Fitting a nanobody to a helical face of a plasmid stabilization protein

The site on this plasmid stabilization protein from Campylobacterales posed a mixed chemical problem. Its mostly helical surface placed leucines, methionines and a phenylalanine beside charged and polar side chains, so a binder had to cover greasy surface without stranding groups that need water or a hydrogen-bond partner.

Target sequence: MQIVRSRGYLLDLQEIMEYIAKDSLEQAFKFEMDLDSKINKLDYMPYKCRKSIYFDDKNIRDLIFKGYVVTYRIESDKIMVIAIIKYRNYREES

Starting nanobody (VHH): EVQLVESGGGVVQPGGSLRLSCAASGFTISNSNMYWYRQAAGIERELIARISSYGIKLYVDSVKGRFTISRDNSENTMYLQMNSLRAEDTGLYYCAAGVKGSGSSKWDTYWGQGTLVTVSS

Here is the predicted structure of the unmutated complex.
């Protein structure tokens, strides 16, 4: 299953990377590397992450990463990574 | 064979502009993280800009707002547009790439030979 990063996700990531890099370029690179590792594992169990709280669609899932939410859609032949946003009002459930 | 060849260096006055090119062969640049480094006399080589395989661009503070990293995948070439050049920007500029072999978990770093930029009045 192919993993595709949307333009919207990449623009979101650019802003986050610039924010982190203000303090530390190395921390920005580490954030990116760790995030890519998590995203590249999504094809193993695509429905493992919770149903998105932002969309009423079972094929849209949320990956929680270091205070951010990565929203992705499961399609027949690919996983589309839609956005990454700062977690601000997300209610936690165990 | 992986090869990186820089060009576009030269002598320019303060406030001037230059565009550096890094022509790549032996791999597809869209699959690699690509970097610009510079080395001034008596100083260790320093990273100044990086474009990721996904196009995420980061710069060190000293060049942010003045330098722009980009790439043209159809020409397999990375660029560095340098504006508002200062004497402190004088140095040897290198491009570098992280290239991962097919079926390998290892990244190998490849370097160009460098192109000289001199900013002087």
């Amino acid at each position: 299953m192919q993993i595709v990063r949307s333009r919207g996700y990449l623009l979101d990531l650019q802003e986050i990377m610039e924010y982190i890099a203000k303090d530390s370029l190395e921390q920005a690179f580490k954030f990116e590397m760790d995030l890519d590792s998590k995203i590249n594992k999504l094809d193993y169990m695509p429905y493992k992450c919770r149903k998105s709280i932002y969309f009423d669609d079972k094929n849209i899932r949320d990956l929680i990463f270091k205070g951010y939410v990565v929203t992705y859609r499961i399609e027949s032949d690919k996983i589309m990574v839609i956005a990454i946003i700062k977690y601000r009002n997300y209610r936690e459930e165990s | 064979e992986v090869q990186l060849v820089e060009s576009g260096g030269g002598v320019v006055q303060p406030g001037g502009s230059l565009r550096l090119s890094c022509a790549a062969s032996g791999f597809t640049i869209s699959n690699s993280n690509m970097y610009w480094y510079r080395q001034a006399a008596g100083i260790e080589r320093e990273l100044i800009a990086r474009i990721s395989s996904y196009g995420i661009k980061l710069y060190v503070d000293s060049v942010k707002g003045r330098f722009t990293i980009s790439r043209d995948n159809s020409e397999n070439t990375m660029y560095l547009q340098m504006n508002s050049l200062r004497a402190e920007d004088t140095g040897l500029y290198y491009c570098a790439a992280g290239v991962k072999g097919s079926g390998s978990s290892k990244w190998d770093t490849y370097w160009g030979q460098g192109t000289l930029v001199t900013v002087s009045s």

All structures were modeled rather than measured, so read every effect on binding as a prediction. Numbering runs sequentially along each chain and follows no antibody scheme.

The starting binder relied mainly on CDR2. Its I56 lay against target L10, L13, Q14 and M17, and its L58 against target M17, L25 and F29. Binder R50 formed a salt bridge with target E32 and, with framework L47, leaned on target F29. Each design was built on the best one so far, which I call the template. Replacements always refer to the binder.

The first design combined R50K, S52R and G55Y, and predicted affinity fell sharply. No reliable pose emerged, so the new contacts were unknown. Binder S52 and G55 had only grazed target E32 and Q14, respectively, and much larger side chains may not have fitted there. Lysine kept the charge of R50 but changed its reach.

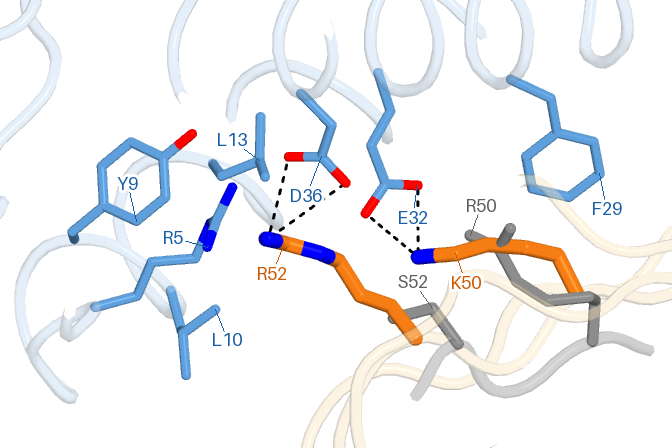
R50K and S52R near target F29, E32 and D36, with old side chains in gray, new ones in orange and target residues in blue. Only one of the repeated predictions is pictured each time, with dashes for its possible hydrogen bonds; the discussion ignores those that don't recur across predictions.

With R50F, S52Y, Y54V and L58W, predicted affinity again fell steeply, and the binder's placement became uncertain. The set removed the groups that had bonded to target E32 and R5 and put a bulky indole where leucine had met target M17, L25 and F29. No single replacement could be blamed.

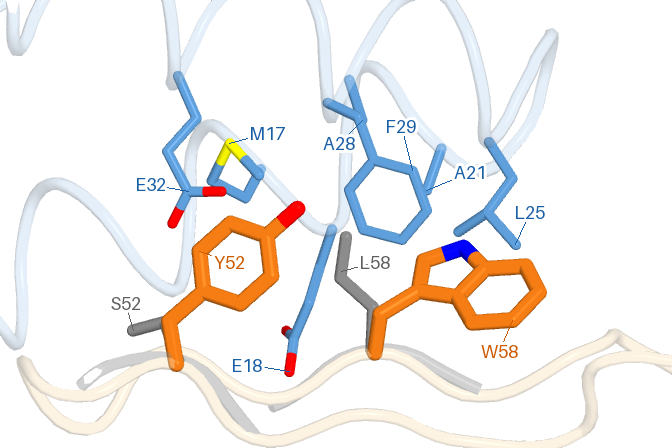
L58W and S52Y, laid onto the template's pose, beside target M17, L25, F29 and E32.

Y54H, K57I and W107Y raised predicted affinity, and this design became the template. Binder H54 still rested on target R5 and L10, though without tyrosine's hydrogen bond to R5. Binder I57 kept the bond to target Q14, which ran through the backbone and so did not require lysine. Position 107 made no steady contact before or after. The contacts did not explain the gain.

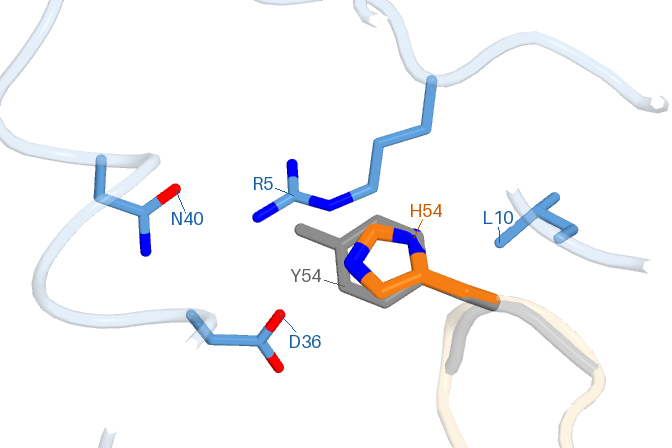
Y54H beside target R5 and L10.

Next came R50K, G55D, I56N and L58Y, with a large fall in predicted affinity. There was no dependable pose to inspect. Asparagine put a polar amide where isoleucine had covered target L10, L13 and M17, plausibly a poor trade, although the other replacements could also have contributed.

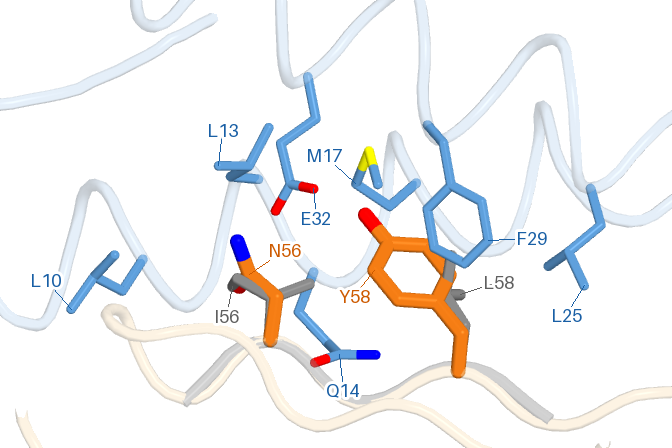
L58Y and I56N, laid onto the template's pose, near target L10, L13, M17 and L25.

After I29F, Y35F, S53P and G101Q, predicted affinity rose, and all four were carried forward. None of these positions touched the target steadily in either form, but binder L58 gained a contact with target A21. The benefit may have been indirect, perhaps through proline restricting the CDR2 backbone, though no replacement was tested alone.

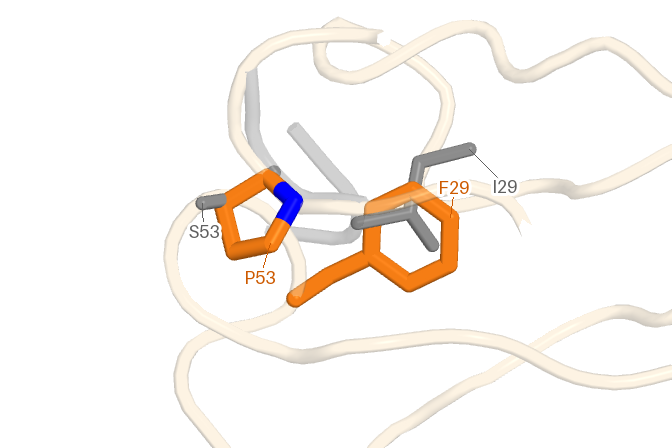
I29F and S53P, with no target residue close enough to be drawn.

S52R, I56R, I57Y and L58Y sent predicted affinity far below the template's and left no trustworthy pose. Arginine at binder position 56 would have brought a charge into a largely nonpolar patch. Tyrosine may also have been too big for the place that binder L58 occupied among target M17, E18, A21, L25 and F29.

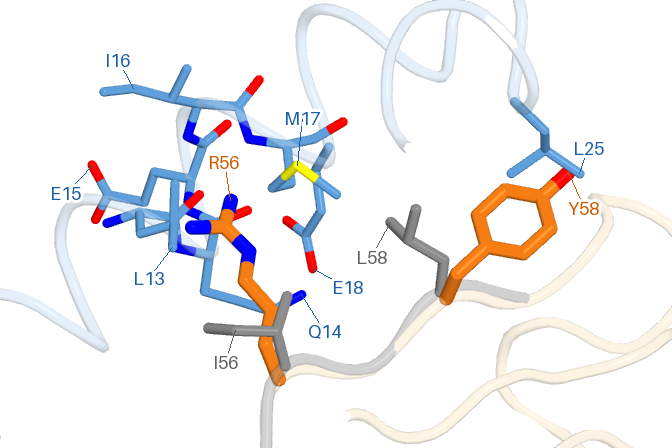
I56R and L58Y, laid onto the template's pose, near target L13, Q14, M17 and L25.

For R50I, I56W and L58I, predicted affinity dropped heavily. All the new side chains were hydrophobic, yet no convincing complex formed. Tryptophan is much larger than isoleucine, and isoleucine branches closer to the backbone than leucine, so shape may have mattered around target M17. Binder position 50 also lost the charge that had paired with target E32.

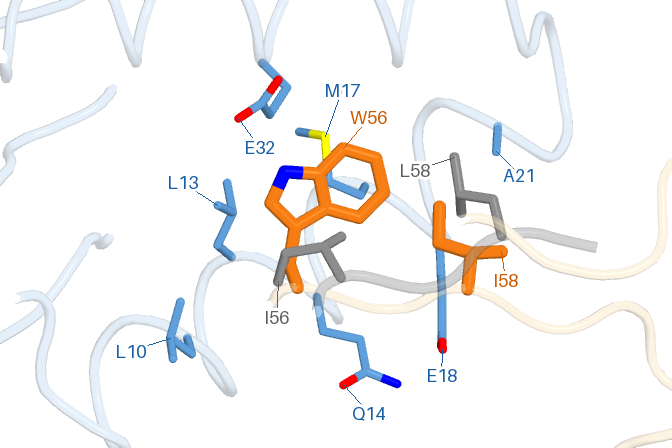
I56W and L58I near target L10, L13, M17 and A21.

R50G, H54S and Y59W lowered predicted affinity. Binder G50 lost the salt bridge and only brushed target F29, binder S54 touched target L10 instead of R5, and position 59 still just grazed target L25. The pose shifted, bringing binder N33 to target E32 and M33, and binder F35 to target F29. Those gains apparently did not offset the losses, which included binder L47 on target F29, binder I56 on target L10 and the backbone bond to target Q14.

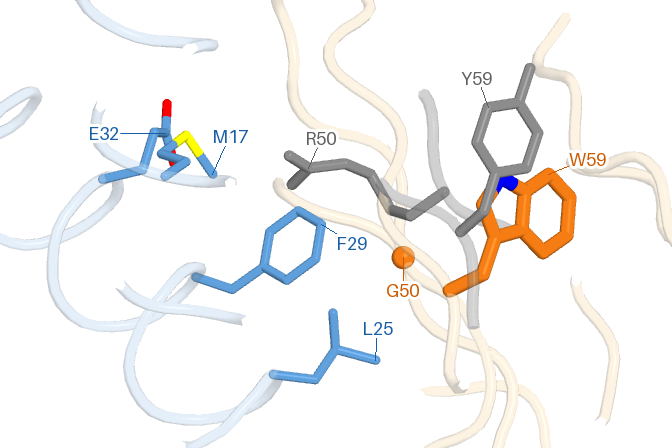
R50G and Y59W near target M17, L25, F29 and E32.

When F29I, F35Y and H54G were combined, predicted affinity fell a long way, with no clear pose. The first two restored starting residues that had made no steady contact. Glycine removed the ring lying on target R5 and may have loosened CDR2, but its effect could not be separated from the reversions.

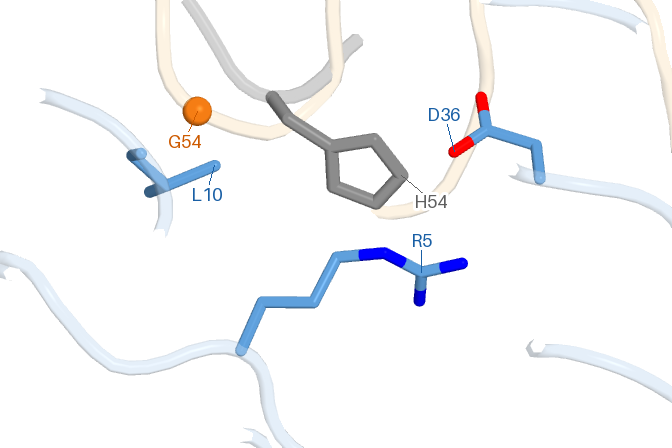
H54G near target R5, L10 and D36.

A design carrying G55D, I56T and Y59F showed a steep fall in predicted affinity and could not be placed reliably. Threonine branches like isoleucine but is smaller and polar, so it probably covered target L10, L13 and M17 less well. Aspartate also added charge where glycine had skimmed target Q14.

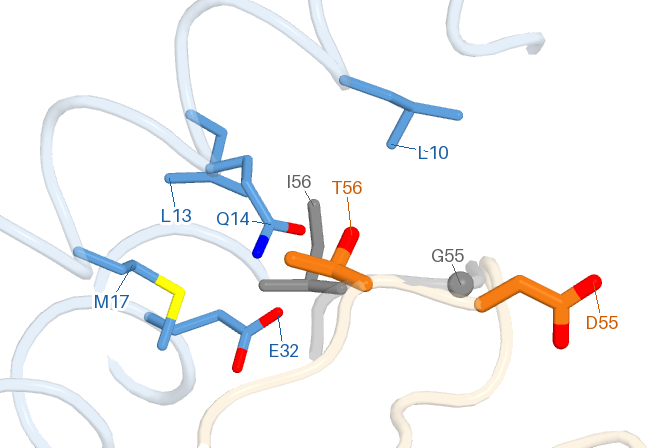
I56T and G55D near target L10, L13, Q14 and M17.

S52V, I57F and L58I cut predicted affinity sharply. Without a credible pose, the cause stayed uncertain. Valine removed a hydroxyl beside target E32, and isoleucine reshaped the side chain that had fitted between target M17 and L25. Phenylalanine could in principle have kept the backbone bond to target Q14.

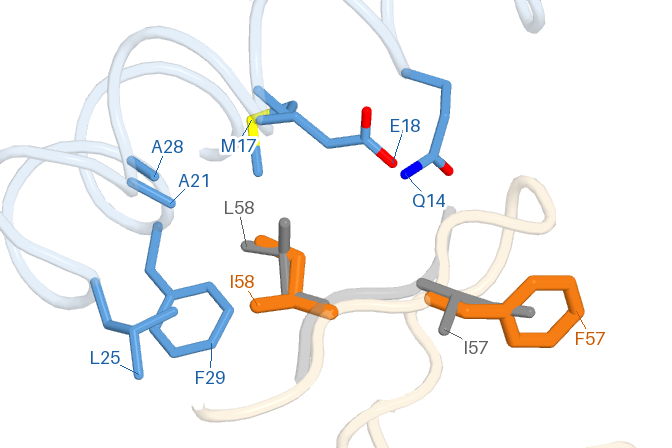
L58I and I57F, laid onto the template's pose, near target Q14, M17 and L25.

With N31T, H54F and G103S, predicted affinity held about level, and the template stayed. Binder F54 lay against target R5 and L10, whereas the template's histidine touched only R5, which suggested that either ring suited this spot. Binder positions 31 and 103 remained without steady contacts.

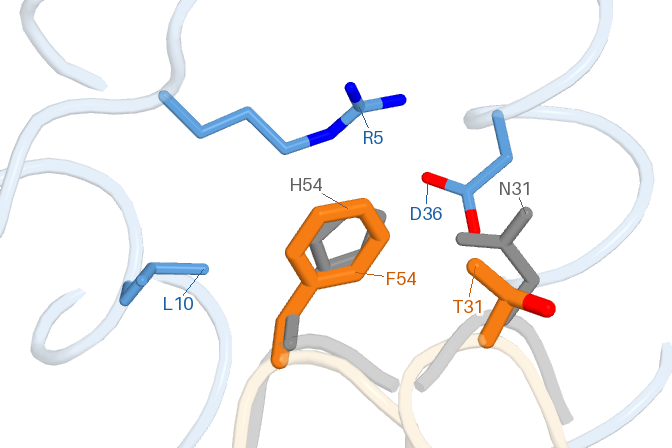
H54F and N31T, with target R5, L10 and D36.

R50L, G55N and Y59V brought a large drop in predicted affinity. Binder L50 still touched target F29 but could not form the salt bridge, N55 made no steady contact, and V59 only skimmed target L25. In a shifted pose, binder N33 bonded to target E32 and binder F35 reached target F29. Meanwhile binder L47 slid from target F29 to L25, binder L58 left target F29, and binder I56 left target L10. The new arrangement seemed to fit the hydrophobic surface less well.

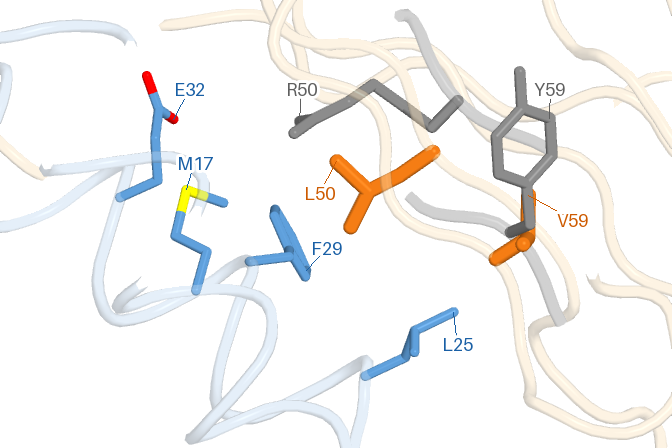
R50L and Y59V near target M17, L25, F29 and E32.

On making N31T, H54F, S105G and T109D, predicted affinity fell markedly. Binder F54 again met target R5 and L10, and the other positions had no steady partner, so the contacts offered no explanation. Because N31T and H54F had been tolerated alongside G103S, the likelier cause was S105G or T109D, perhaps through a change in CDR3 conformation.

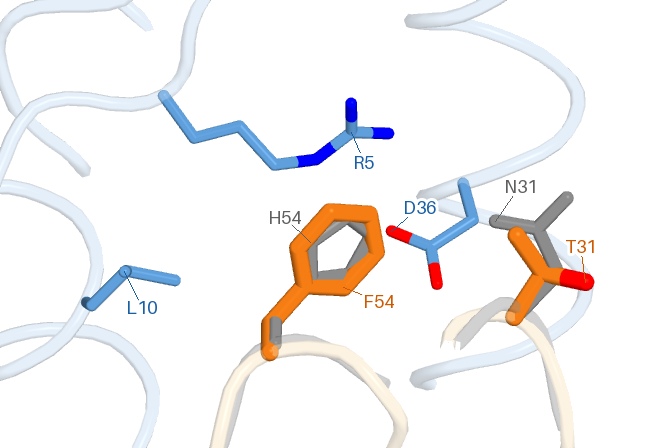
H54F and N31T, shown with target R5, L10 and D36.

S52I, I56L and Y59D left predicted affinity far lower, with the pose unresolved. Even leucine may have failed to reproduce isoleucine's fit on target L10, L13, Q14 and M17. Alternatively, the cost may have come from a greasy group beside target E32 or a carboxylate near target L25.

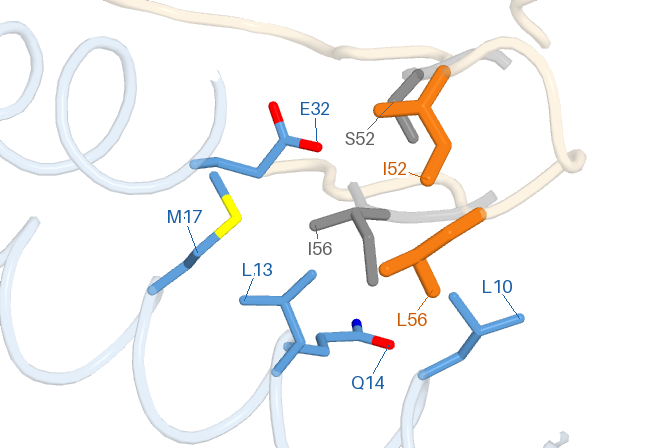
I56L and S52I near target L10, L13, M17 and E32.

Under S52R, G55P and L58V, predicted affinity plunged, and no reliable complex was modeled. Valine has less reach than the leucine that had spanned the patch around target M17, A21 and L25. Proline might also have distorted the CDR2 turn, and arginine might have crowded the space beside target E32.

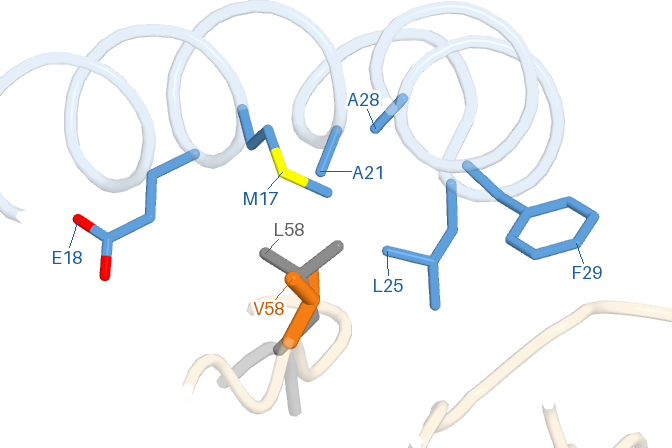
L58V near target M17, A21, L25 and F29.

H54F, K100R and K106R left predicted affinity essentially unchanged and were not kept. Binder F54 once more added a contact with target L10 to the one with R5, without evident benefit. The CDR3 replacements preserved charge, and neither made a steady contact.

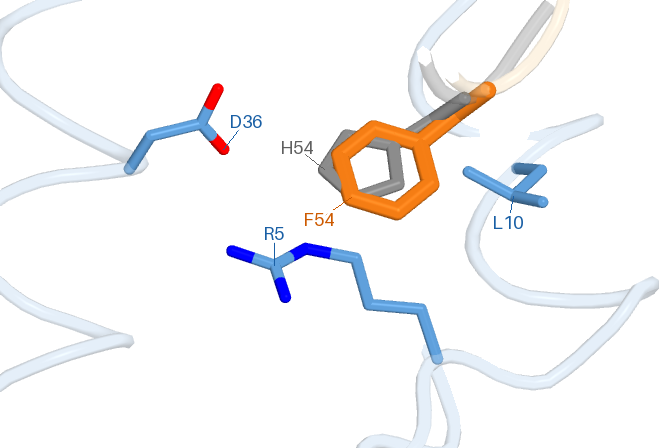
H54F beside target R5, L10 and D36.

With N33Y, R50F and G98A, predicted affinity rose, giving a new template. Binder N33 had made no steady contact, but Y33 lay along target E32, M33 and D36 and hydrogen-bonded to D36. Binder F50 gave up the salt bridge and pressed against target M17 and F29, good partners for an aromatic ring, while A98 just brushed target M33. Binder F35 gained target F29 and binder L47 gained target L25, although binder L58 lost target F29.

Binder S52 also formed a hydrogen bond to target E32, which may have compensated the carboxylate for losing arginine. R50F had earlier appeared in a design whose predicted affinity fell steeply, where S52 and L58 were also replaced and Y33 was absent. Its value therefore probably depended on its neighbors, and the credit belonged to the set.

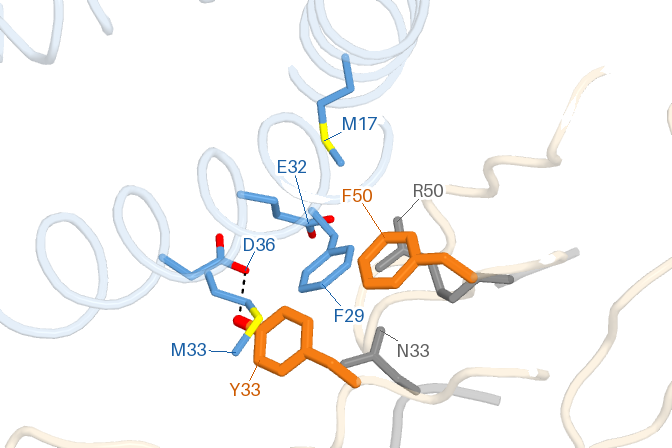
R50F and N33Y near target M17, F29, E32, M33 and D36.

That design was the best overall, with predicted affinity far above the start and a confidently modeled interface. It carried I29F, N33Y, Y35F, R50F, S53P, Y54H, K57I, G98A, G101Q and W107Y.

Final sequence: EVQLVESGGGVVQPGGSLRLSCAASGFTFSNSYMFWYRQAAGIERELIAFISPHGIILYVDSVKGRFTISRDNSENTMYLQMNSLRAEDTGLYYCAAAVKQSGSSKYDTYWGQGTLVTVSS

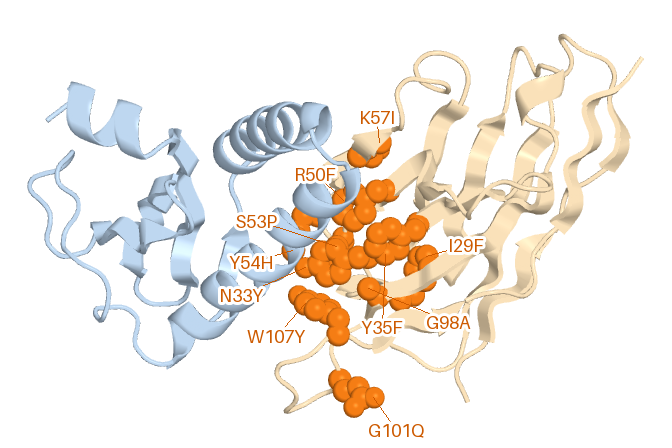
The final complex, with the target in pale blue, the binder in pale orange and side chains that differ from the start as orange spheres.

The predictions favored a closely fitted hydrophobic center. Binder I56 covered target L10, L13, Q14 and M17, and binder L58 covered target M17, E18, L25 and A28. Every design that replaced either lost much predicted affinity, though always with other replacements present. Binder F35, L47 and F50 gathered around target F29, and framework V60 rested on target L25.

Around that center, the favored design supplied polar partners: a small hydroxyl at binder 52 for target E32, tyrosine at binder 33 for target D36, and the backbone of binder 57 for target Q14. In the final model, binder K100 and Y107 also bonded to target S37, and Y107 met both the side chain and backbone of target M33. A ring at binder 54, whether histidine, phenylalanine or tyrosine, suited target R5.

The predictions argued against combinations that enlarged binder S52 or G55, or changed the shape or polarity of I56 and L58. They favored giving up the salt bridge at binder 50 only in the design where an aromatic ring took its place, Y33 extended the interface and S52 remained to partner target E32.